The target is a cupin domain-containing protein from Alphaproteobacteria.

Target sequence: MDWYERYGERTAADGAEARLVSQYRFAESWAMWEMHPEGAEVVICTDGAITLIQDIDGDQQSIRLTRGEYAINPPGVWHTADVDTEAEALFITAGLGTQHRPRT

Starting minibinder: QNVPKVYVLNEDDFPELPRRFGDKYDGFLIAVHVRREDGEPIIDVELKMNKDASPEEYQKAKEEFKEIIKALVKLFDKLLKQ

In silico complex, binder last:
């Protein structure tokens, strides 16, 4: 928890072109929606399968990714993900101003 | 519309992806901050260490990770410029 908050504080002056590259392994669907207002996010599936869900103008659109596939979360688009069993993904994120809200 | 939503990564550009970061860097949060000066990417690598990792182990991981991150920076320049 503290690491990401401190990262945001350390890098706030680097502006909207800064990116965080991170990797996560998921065993379940996400509990939160996320939104990155200052830039696009690249999501690369590196193992298993992950289904991105983007809320575009009130319409939820699903994008299923398997290993070697990627999609882009546009700036300002609320998104979440479903994971049936297990997935691993690499994220290239414009982290400035990122927001979260509960999925349900 | 007619814009593709799913893209296929060329594995020849990223041979390290099949090794999965988790298997090699278990216990590390891989965090790479990329910023730009005059259009050139500047890369700062920060690994969140297990508390028991020695300074030498940290430095070795950081060096091994740098090459993967350089490849990722090149890739995301392509992807984000579209």
């Amino acid at each position: 928890m503290d690491w990401y908050e401190r990262y945001g504080e350390r890098t706030a002056a680097d502006g909207a072109e800064a990116r965080l590259v991170s990797q996560y392994r998921f065993a379940e669907s996400w509990a939160m929606w996320e939104m990155h207002p200052e830039g696009a996010e690249v999501v690369i599936c590196t193992d298993g399968a992950i289904t991105l869900i983007q809320d575009i103008d009130g319409d939820q659109q699903s994008i299923r990714l398997t290993r070697g596939e990627y999609a882009i979360n546009p700036p300002g688009v609320w998104h979440t993900a479903d994971v049936d069993t297990e997935a691993e993904a690499l994220f290239i994120t414009a982290g400035l101003g990122t927001q979260h809200r509960p999925r349900t | 519309q007619n814009v593709p939503k799913v893209y296929v990564l060329n594995e020849d550009d990223f041979p390290e992806l099949p090794r999965r970061f988790g298997d090699k860097y278990d216990g590390f949060l891989i965090a790479v901050h990329v910023r730009r000066e005059d259009g050139e990417p500047i890369i700062d690598v920060e690994l969140k260490m297990n508390k028991d990792a020695s300074p030498e182990e940290y430095q070795k991981a950081k060096e091994e990770f740098k090459e993967i991150i350089k490849a990722l920076v090149k890739l995301f320049d392509k992807l984000l410029k579209q």

All structures here are computed, and whether an edit helps or hurts binding is a prediction that no experiment has checked.

What happens when the binder's Pro18 goes to Lys, Ala31 to Leu and His33 to Arg? The variant is a poorer predicted binder, so the starting sequence remains the working design. On the binder's first strand, Ala31 lay against target Trp3 and His33 hydrogen-bonded to target Asp14. Larger side chains might crowd this surface, but the variant cannot be placed reliably enough to tell.

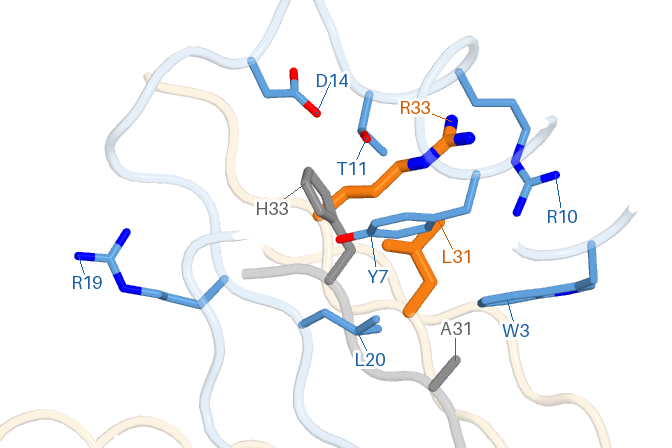
His33 to Arg and Ala31 to Leu are overlaid on the earlier pose near target Trp3 and Asp14, with old side chains gray, new ones orange and target residues blue. Each close-up shows one of several predicted models, with close polar atoms joined by dashes; the text goes by what most predictions agree on, which may be fewer bonds.

How does the working design fare with Tyr7 to Val, Glu11 to Asp, Ile30 to Glu and Arg36 to Glu? It becomes a poorer predicted binder. Of these residues, only Tyr7 had a firm contact, pairing its backbone with target Tyr70 and resting against it. Losing that ring could matter, though the new pose is too uncertain to show a cause.

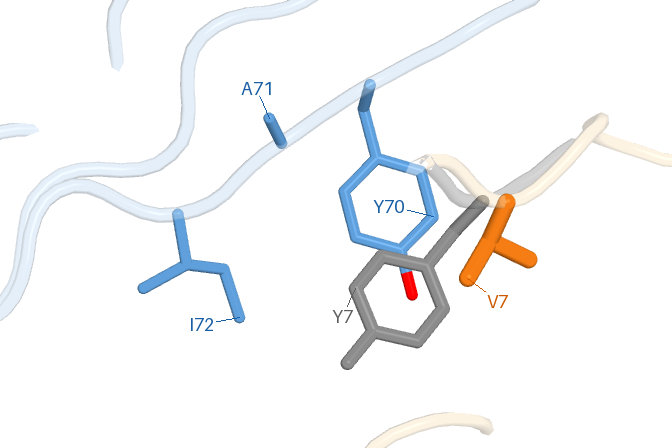
Tyr7 to Val is shown beside target Tyr70, Ala71 and Ile72.

What comes of Phe14 to Trp, Tyr25 to Phe, Val73 to Ile and Phe76 to Tyr? This is a far better predicted binder and becomes the working design. In a binder loop, Trp14 reaches target Thr46, Arg67 and Gly68, where Phe made no lasting contact. On the helix, Ile73 newly meets target Arg19. Tyr76 keeps Phe's contact with target Ile92, adds Arg19, Ala40 and Val42, and hydrogen-bonds to the Ala40 backbone, presumably through its hydroxyl. Binder Phe25 stays clear of the target. The added coverage probably explains the gain, though no single edit can claim it.

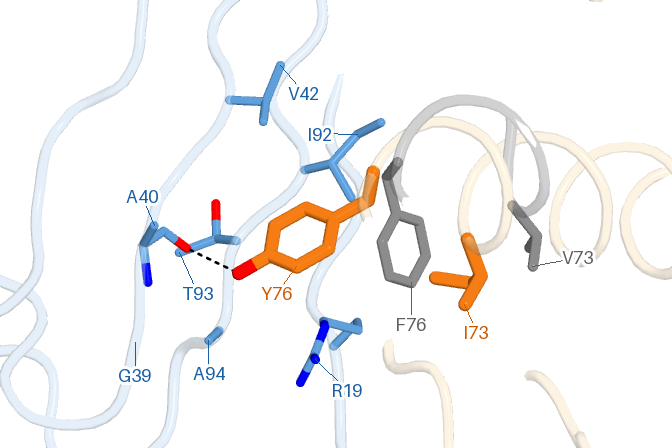
Phe76 to Tyr and Val73 to Ile are shown with target Arg19, Ala40, Val42 and Ile92.

Where do Phe28 to Tyr, Ala31 to Met and Glu46 to Lys lead? They give a poorer predicted binder. Phe28 lay along target Val21 to Gln23 and against Leu90, whereas Tyr meets Arg25 instead. Met31 trades target Trp3 and Tyr7 for Tyr4, Leu20, Ser22 and Tyr24. Reversing the charge at binder position 46 removes a salt bridge to target Arg10. New backbone bonds form along the strand, but apparently do not compensate.

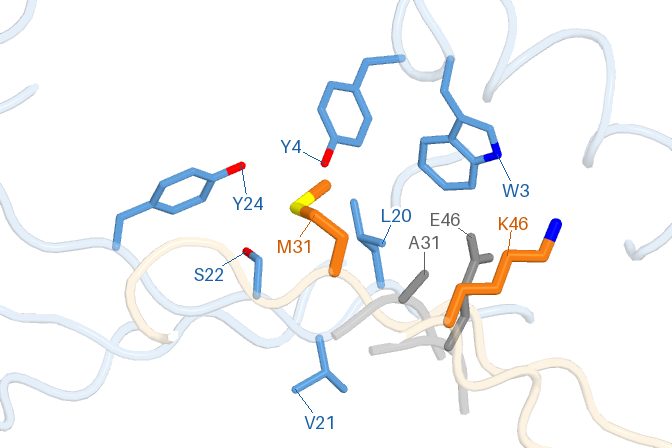
Ala31 to Met and Glu46 to Lys appear near target Trp3, Tyr4 and Tyr24, with the old binder overlaid on the new pose.

What do Ala31 to Leu, Val32 to Tyr and Tyr76 to Ala do together? A poorer predicted binder results. Ala76 retains target Ile92 but is too short to cover Arg19, Ala40 and Val42, and the hydrogen bond goes. The bulkier strand residues only graze the target, and position 32 loses its backbone pairing with target Arg19. Either loss could outweigh a new salt bridge between binder Asp77 and that arginine.

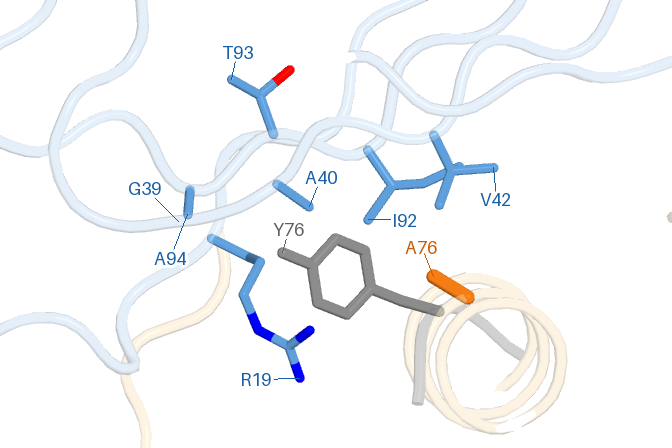
Tyr76 to Ala is shown among target Arg19, Ala40, Val42 and Ile92.

Suppose Gln1 goes to Ser, Gly27 to Thr and Leu79 to Asp: what follows? The design is a much poorer predicted binder. The two loop positions had little contact to lose. Leu79, on the helix, rested against target Tyr70, and Asp makes no stable contact. A carboxylate is costly to strip of water beside a nonpolar surface, making this the likeliest cause.

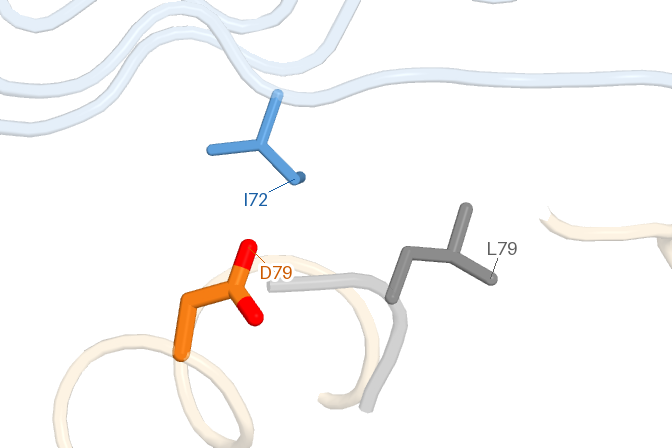
Leu79 to Asp appears near target Ile72, with the old binder overlaid on the new pose.

What is the effect of Leu17 to Phe, Leu29 to Arg, Arg36 to Gln and Leu72 to Phe? The outcome is a far poorer predicted binder. Both phenylalanines add contact, Phe17 with target Leu90 and Phe72 with target Val21. Arg29 leaves target Leu20 and Ser22 and hydrogen-bonds to Tyr24, while Gln36 cannot keep the salt bridge to target Glu17. The altered charges may be responsible, but the contacts do not clearly account for so large a drop.

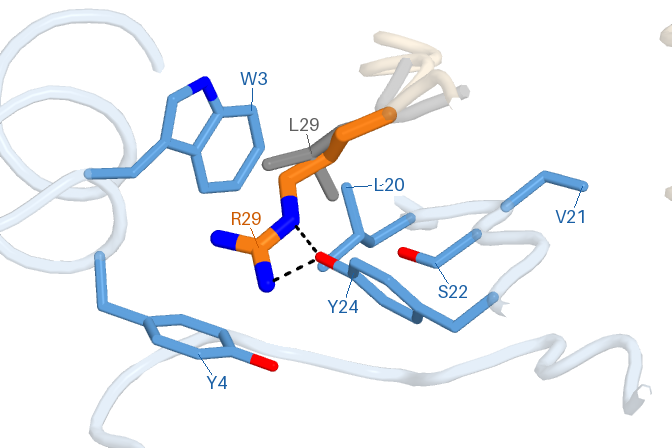
Leu29 to Arg is shown with target Trp3, Tyr4, Leu20 and Tyr24.

How do His33 to Arg, Ile69 to Ala and Tyr76 to Phe turn out? They make a poorer predicted binder. Arg33 forms a salt bridge with target Asp14 in place of a hydrogen bond. On the helix, however, Ala69 no longer reaches target Val21, and Phe76, lacking the hydroxyl, loses target Ala40 and its backbone bond. These helix losses plausibly dominate.

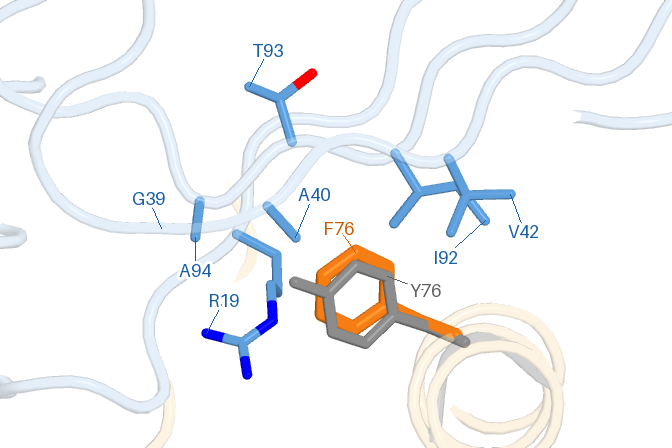
Tyr76 to Phe is shown with target Arg19, Ala40, Val42 and Ile92.

What if Val6 goes to Ile, Lys48 to Tyr, Tyr76 to Phe and Asp77 to Trp? The variant is a far poorer predicted binder. Val6 had fitted against target Leu65 and Glu69, Lys48 against target Trp3, and Asp77 had no lasting partner. Phe76 again lacks the hydroxyl, and the other edits add bulk, but with no dependable pose their effects cannot be separated.

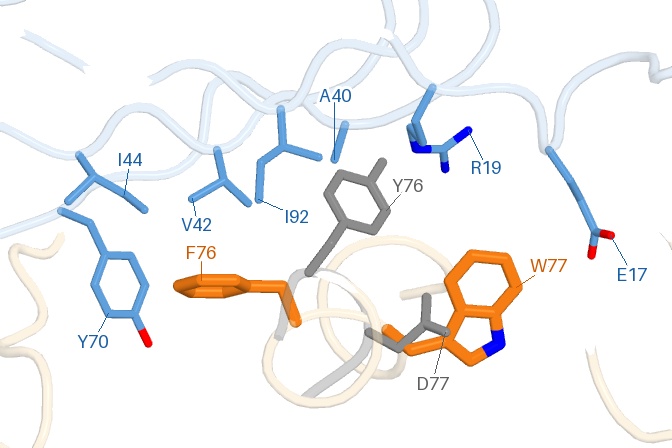
Tyr76 to Phe and Asp77 to Trp are shown near target Arg19, Ala40 and Val42.

What becomes of the working design with Arg35 to Met, Arg36 to Ala and Leu79 to Pro? It turns into a much poorer predicted binder, with an uncertain pose. Ala36 has no charge to offer target Glu17. Proline lacks the backbone NH that a helix needs, so it may distort the stretch where Leu79 met target Tyr70.

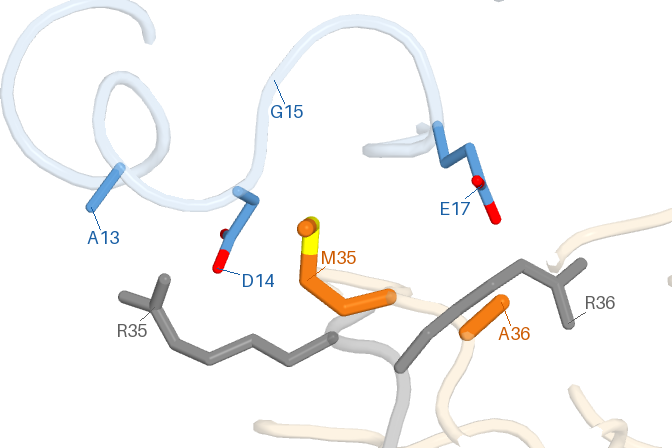
Arg35 to Met and Arg36 to Ala are overlaid on the earlier pose near target Asp14 and Glu17.

What does a trial of Lys5 to Asp, Leu9 to Phe and Leu79 to Lys yield? It yields a far poorer predicted binder. Lys5 only brushed the target, but both leucines leaned on target Tyr70, and Leu9 paired its backbone with target Gly68. No trustworthy pose emerges, although a bulkier ring and a charge could each disturb this patch.

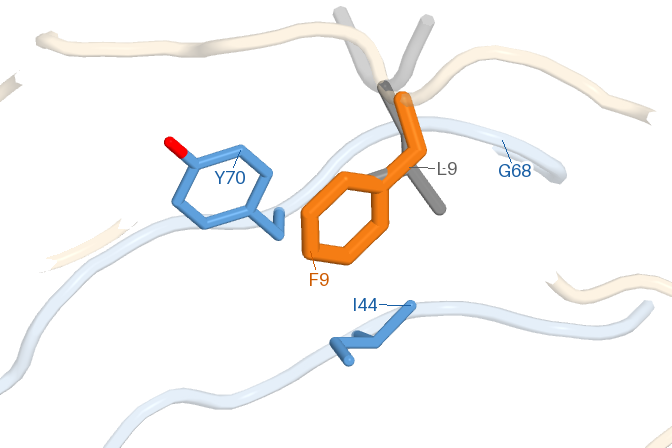
Leu9 to Phe is shown with target Ile44, Gly68 and Tyr70.

How does the binder respond to Tyr7 to Ile, Gly27 to Ser, Leu72 to Val and Leu79 to Met? It is now a much poorer predicted binder. Ile7 keeps both the backbone bond and the contact with target Tyr70, Ser27 gains target Tyr24, and Met79 extends to target Val42 and Ile44. The shorter Val72 keeps target Ile92 but loses Leu90. That loss and the missing ring at position 7 are candidates, but the contacts explain little here.

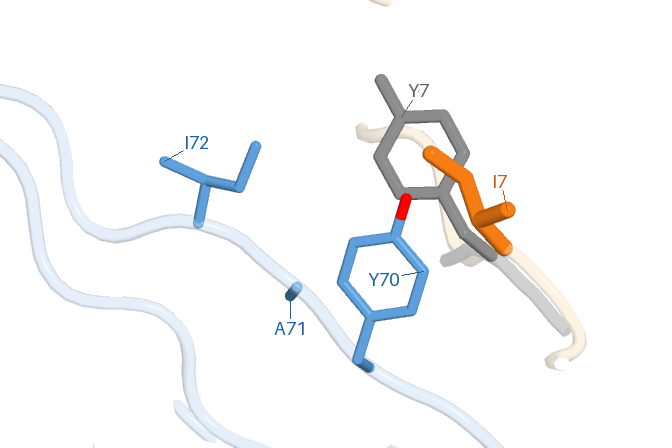
Tyr7 to Ile is shown beside target Tyr70, Ala71 and Ile72.

What happens with Asp26 to Glu, Leu29 to Pro and His33 to Arg? The result is a better predicted binder, which takes over as the working design. Glu26 stays off the target. Pro29 keeps target Leu20 but gives up Trp3, Tyr4 and Ser22, while binder Phe28 gains target Tyr24. Arg33 forms a salt bridge with target Asp14, despite lying near the like charge of Arg10. Proline may stiffen the loop leading into the strand. Arg33 also appeared in two losing trials, so the gain belongs to the combination.

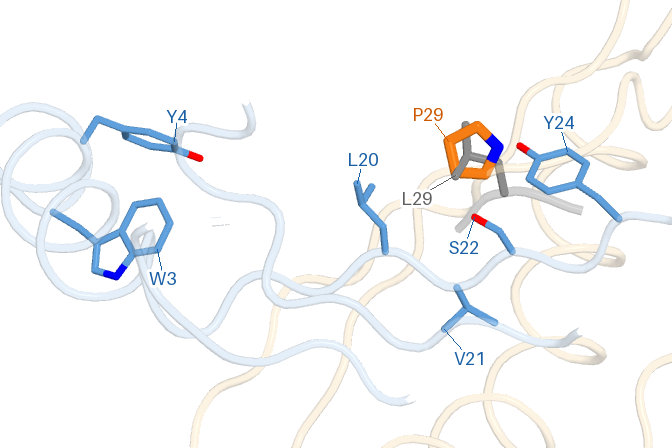
Leu29 to Pro is shown with target Trp3, Tyr4, Leu20 and Tyr24.

What follows from Val6 to Ala, Tyr7 to Val, Lys48 to Leu and Leu80 to Met? A far poorer predicted binder comes out. Ala6 loses target Leu65, and Val7 still meets target Tyr70 but with a smaller side chain. On the helix, Met80 keeps target Ala40 and Ile72 but loses Val42. Thinner nonpolar coverage seems to outweigh Leu48's new contact with target Trp3.

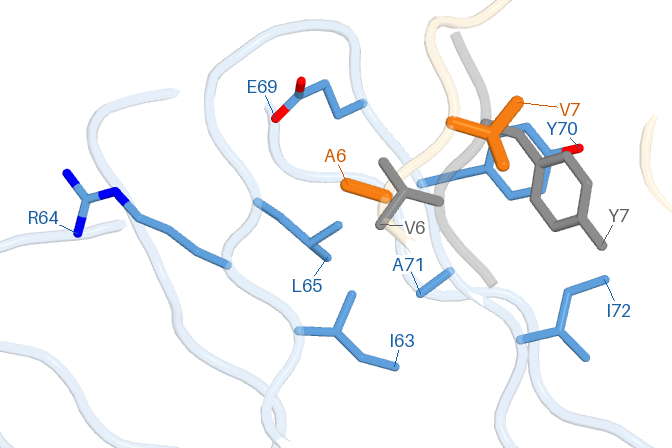
Val6 to Ala and Tyr7 to Val are shown with target Leu65, Glu69 and Tyr70.

How do Tyr7 to Val, Val34 to Ile, Leu79 to Ala and Leu80 to Ala compare with the working design? They produce a much poorer predicted binder. Val7 and Ala79 still touch target Tyr70, but Ile34 only skims target Glu17, and Ala80 all but loses the patch of target Ala40, Val42 and Ile72. Shrinking several side chains probably leaves this hydrophobic face poorly filled.

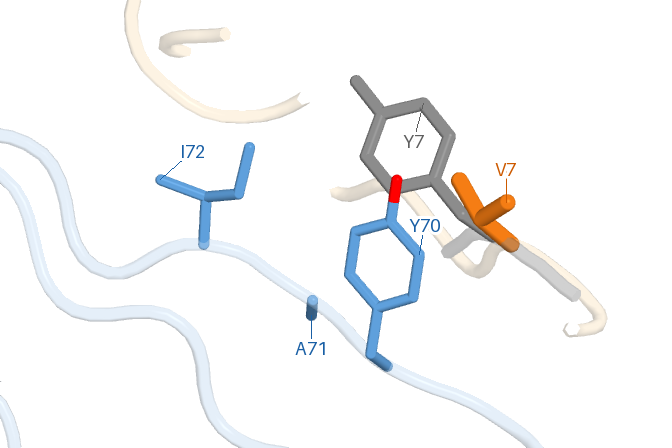
Tyr7 to Val is shown beside target Tyr70, Ala71 and Ile72.

What is the outcome of Pro4 to Leu, Met49 to Asn and Lys51 to Glu? The variant is a far poorer predicted binder. None of these loop residues had a stable target contact, and only Leu4 acquires any, with target Gln54, Ser62 and Ile63. The pose shifts, and binder Leu17 loses target Gln23 and Leu90. A local gain may have disturbed the wider fit, or the other edits may have altered the binder's fold.

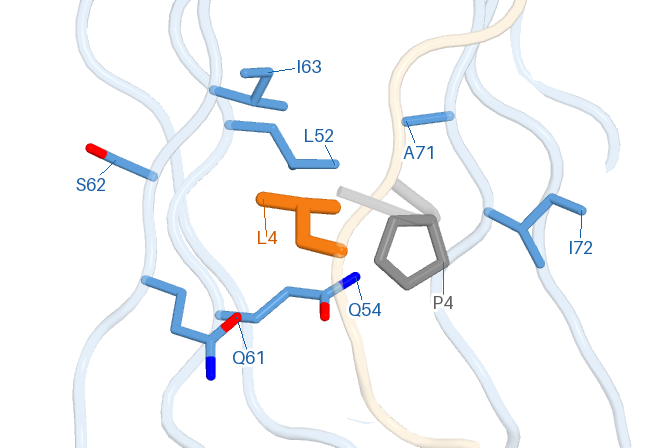
Pro4 to Leu appears near target Gln54, Ser62 and Ile63, with the old binder overlaid on the new pose.

What about Tyr76 to Phe, Leu80 to Arg and Gln82 to Met? These give a much poorer predicted binder, whose position on the target is unclear. The new side chains cannot make Tyr76's hydrogen bond to target Ala40 or Gln82's to target Tyr70. Arg80 also brings a charge where leucine covered target Val42 and Ile72, which is likely unfavorable.

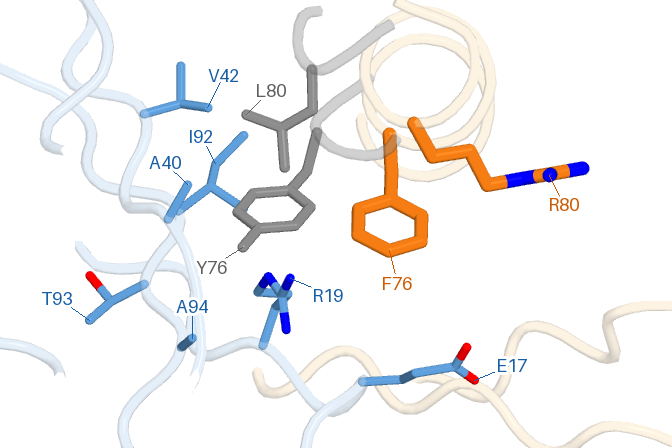
Tyr76 to Phe and Leu80 to Arg are shown near target Arg19, Ala40 and Val42.

Where does the design stand after Leu17 to Ala, Leu79 to Met and Gln82 to Lys? It is a far poorer predicted binder. Ala17 falls short of target Gln23 and Leu90, and Lys82 drops the hydrogen bond to target Tyr70. Met79 again adds target Val42 and Ile44, but its longer reach evidently does not rescue the combination.

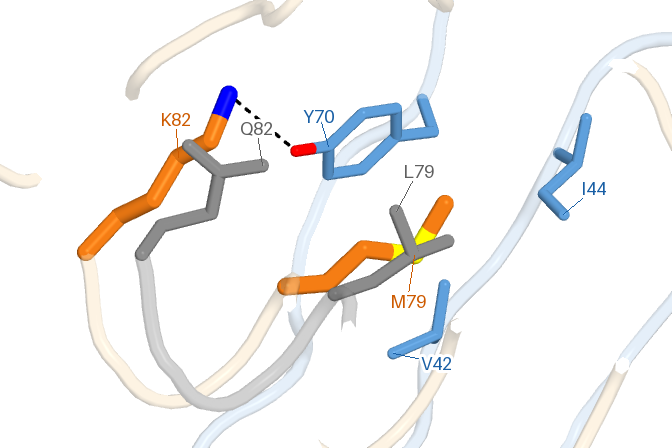
Leu79 to Met and Gln82 to Lys are shown with target Val42, Ile44 and Tyr70.

What do Lys5 to Arg, Tyr7 to Val, Trp14 to Phe and Ile30 to Val bring? They leave a much poorer predicted binder. Arg5 loses the hydrogen bond to target Gln61 and the contact with Ile63, though Val7 stays paired with target Tyr70. Phe14 misses the target's Thr46, Arg67 and Gly68, and Val30 loses its backbone bond to target Val21. These conservative edits probably weaken several anchors at once.

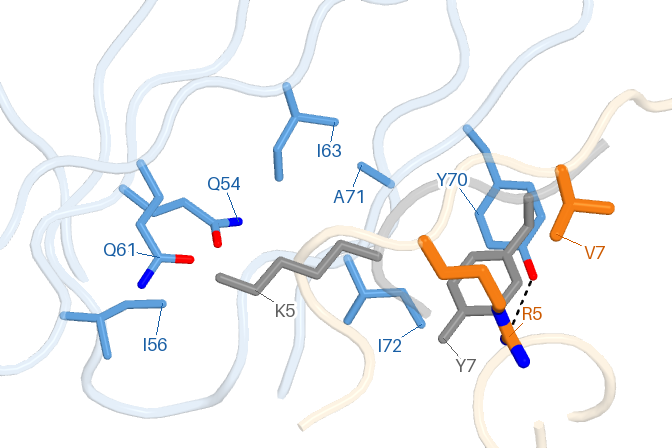
Tyr7 to Val and Lys5 to Arg are shown with target Gln61, Ile63 and Tyr70.

The best design overall carries Phe14 to Trp, Tyr25 to Phe, Asp26 to Glu, Leu29 to Pro, His33 to Arg, Val73 to Ile and Phe76 to Tyr. It is a far better predicted binder than the start, and its interface is modelled with confidence.

Final minibinder: QNVPKVYVLNEDDWPELPRRFGDKFEGFPIAVRVRREDGEPIIDVELKMNKDASPEEYQKAKEEFKEIIKALIKLYDKLLKQ

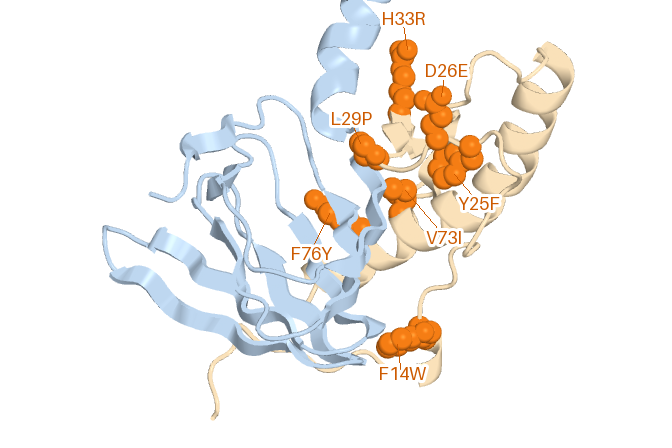
The final complex shows the target in pale blue and the binder in pale orange, with side chains that differ from the start as orange spheres.

The predictions favor a binder that pairs its backbone with two target strands and covers the nonpolar surface nearby. Binder Tyr7 and Leu9 pair with target Tyr70 and Gly68, while Ile30 and Val32 pair with target Val21 and Arg19. Since edits always came in groups, the preferences at single positions are inferences.

On the binder's helix, the favored residues are Tyr76, with its ring against target Val42 and Ile92 and its hydroxyl available to the Ala40 backbone, isoleucines at 69 and 73, and leucines at 79 and 80. In the loops, the predictions favor Val6, an aromatic Tyr7, the long reach of Trp14, and Leu17 against target Leu90. Polar contacts complete the interface: binder Lys5 with target Gln61, Gln82 with target Tyr70, and Arg33 and Arg36 with target Asp14 and Glu17.

The predictions argue against charges at binder positions 79 and 80, proline in the helix, added bulk at 31 and 32, and smaller side chains at 7, 14, 17 and 76. Extra contacts are not enough on their own, as several variants gained them and were still poorer predicted binders.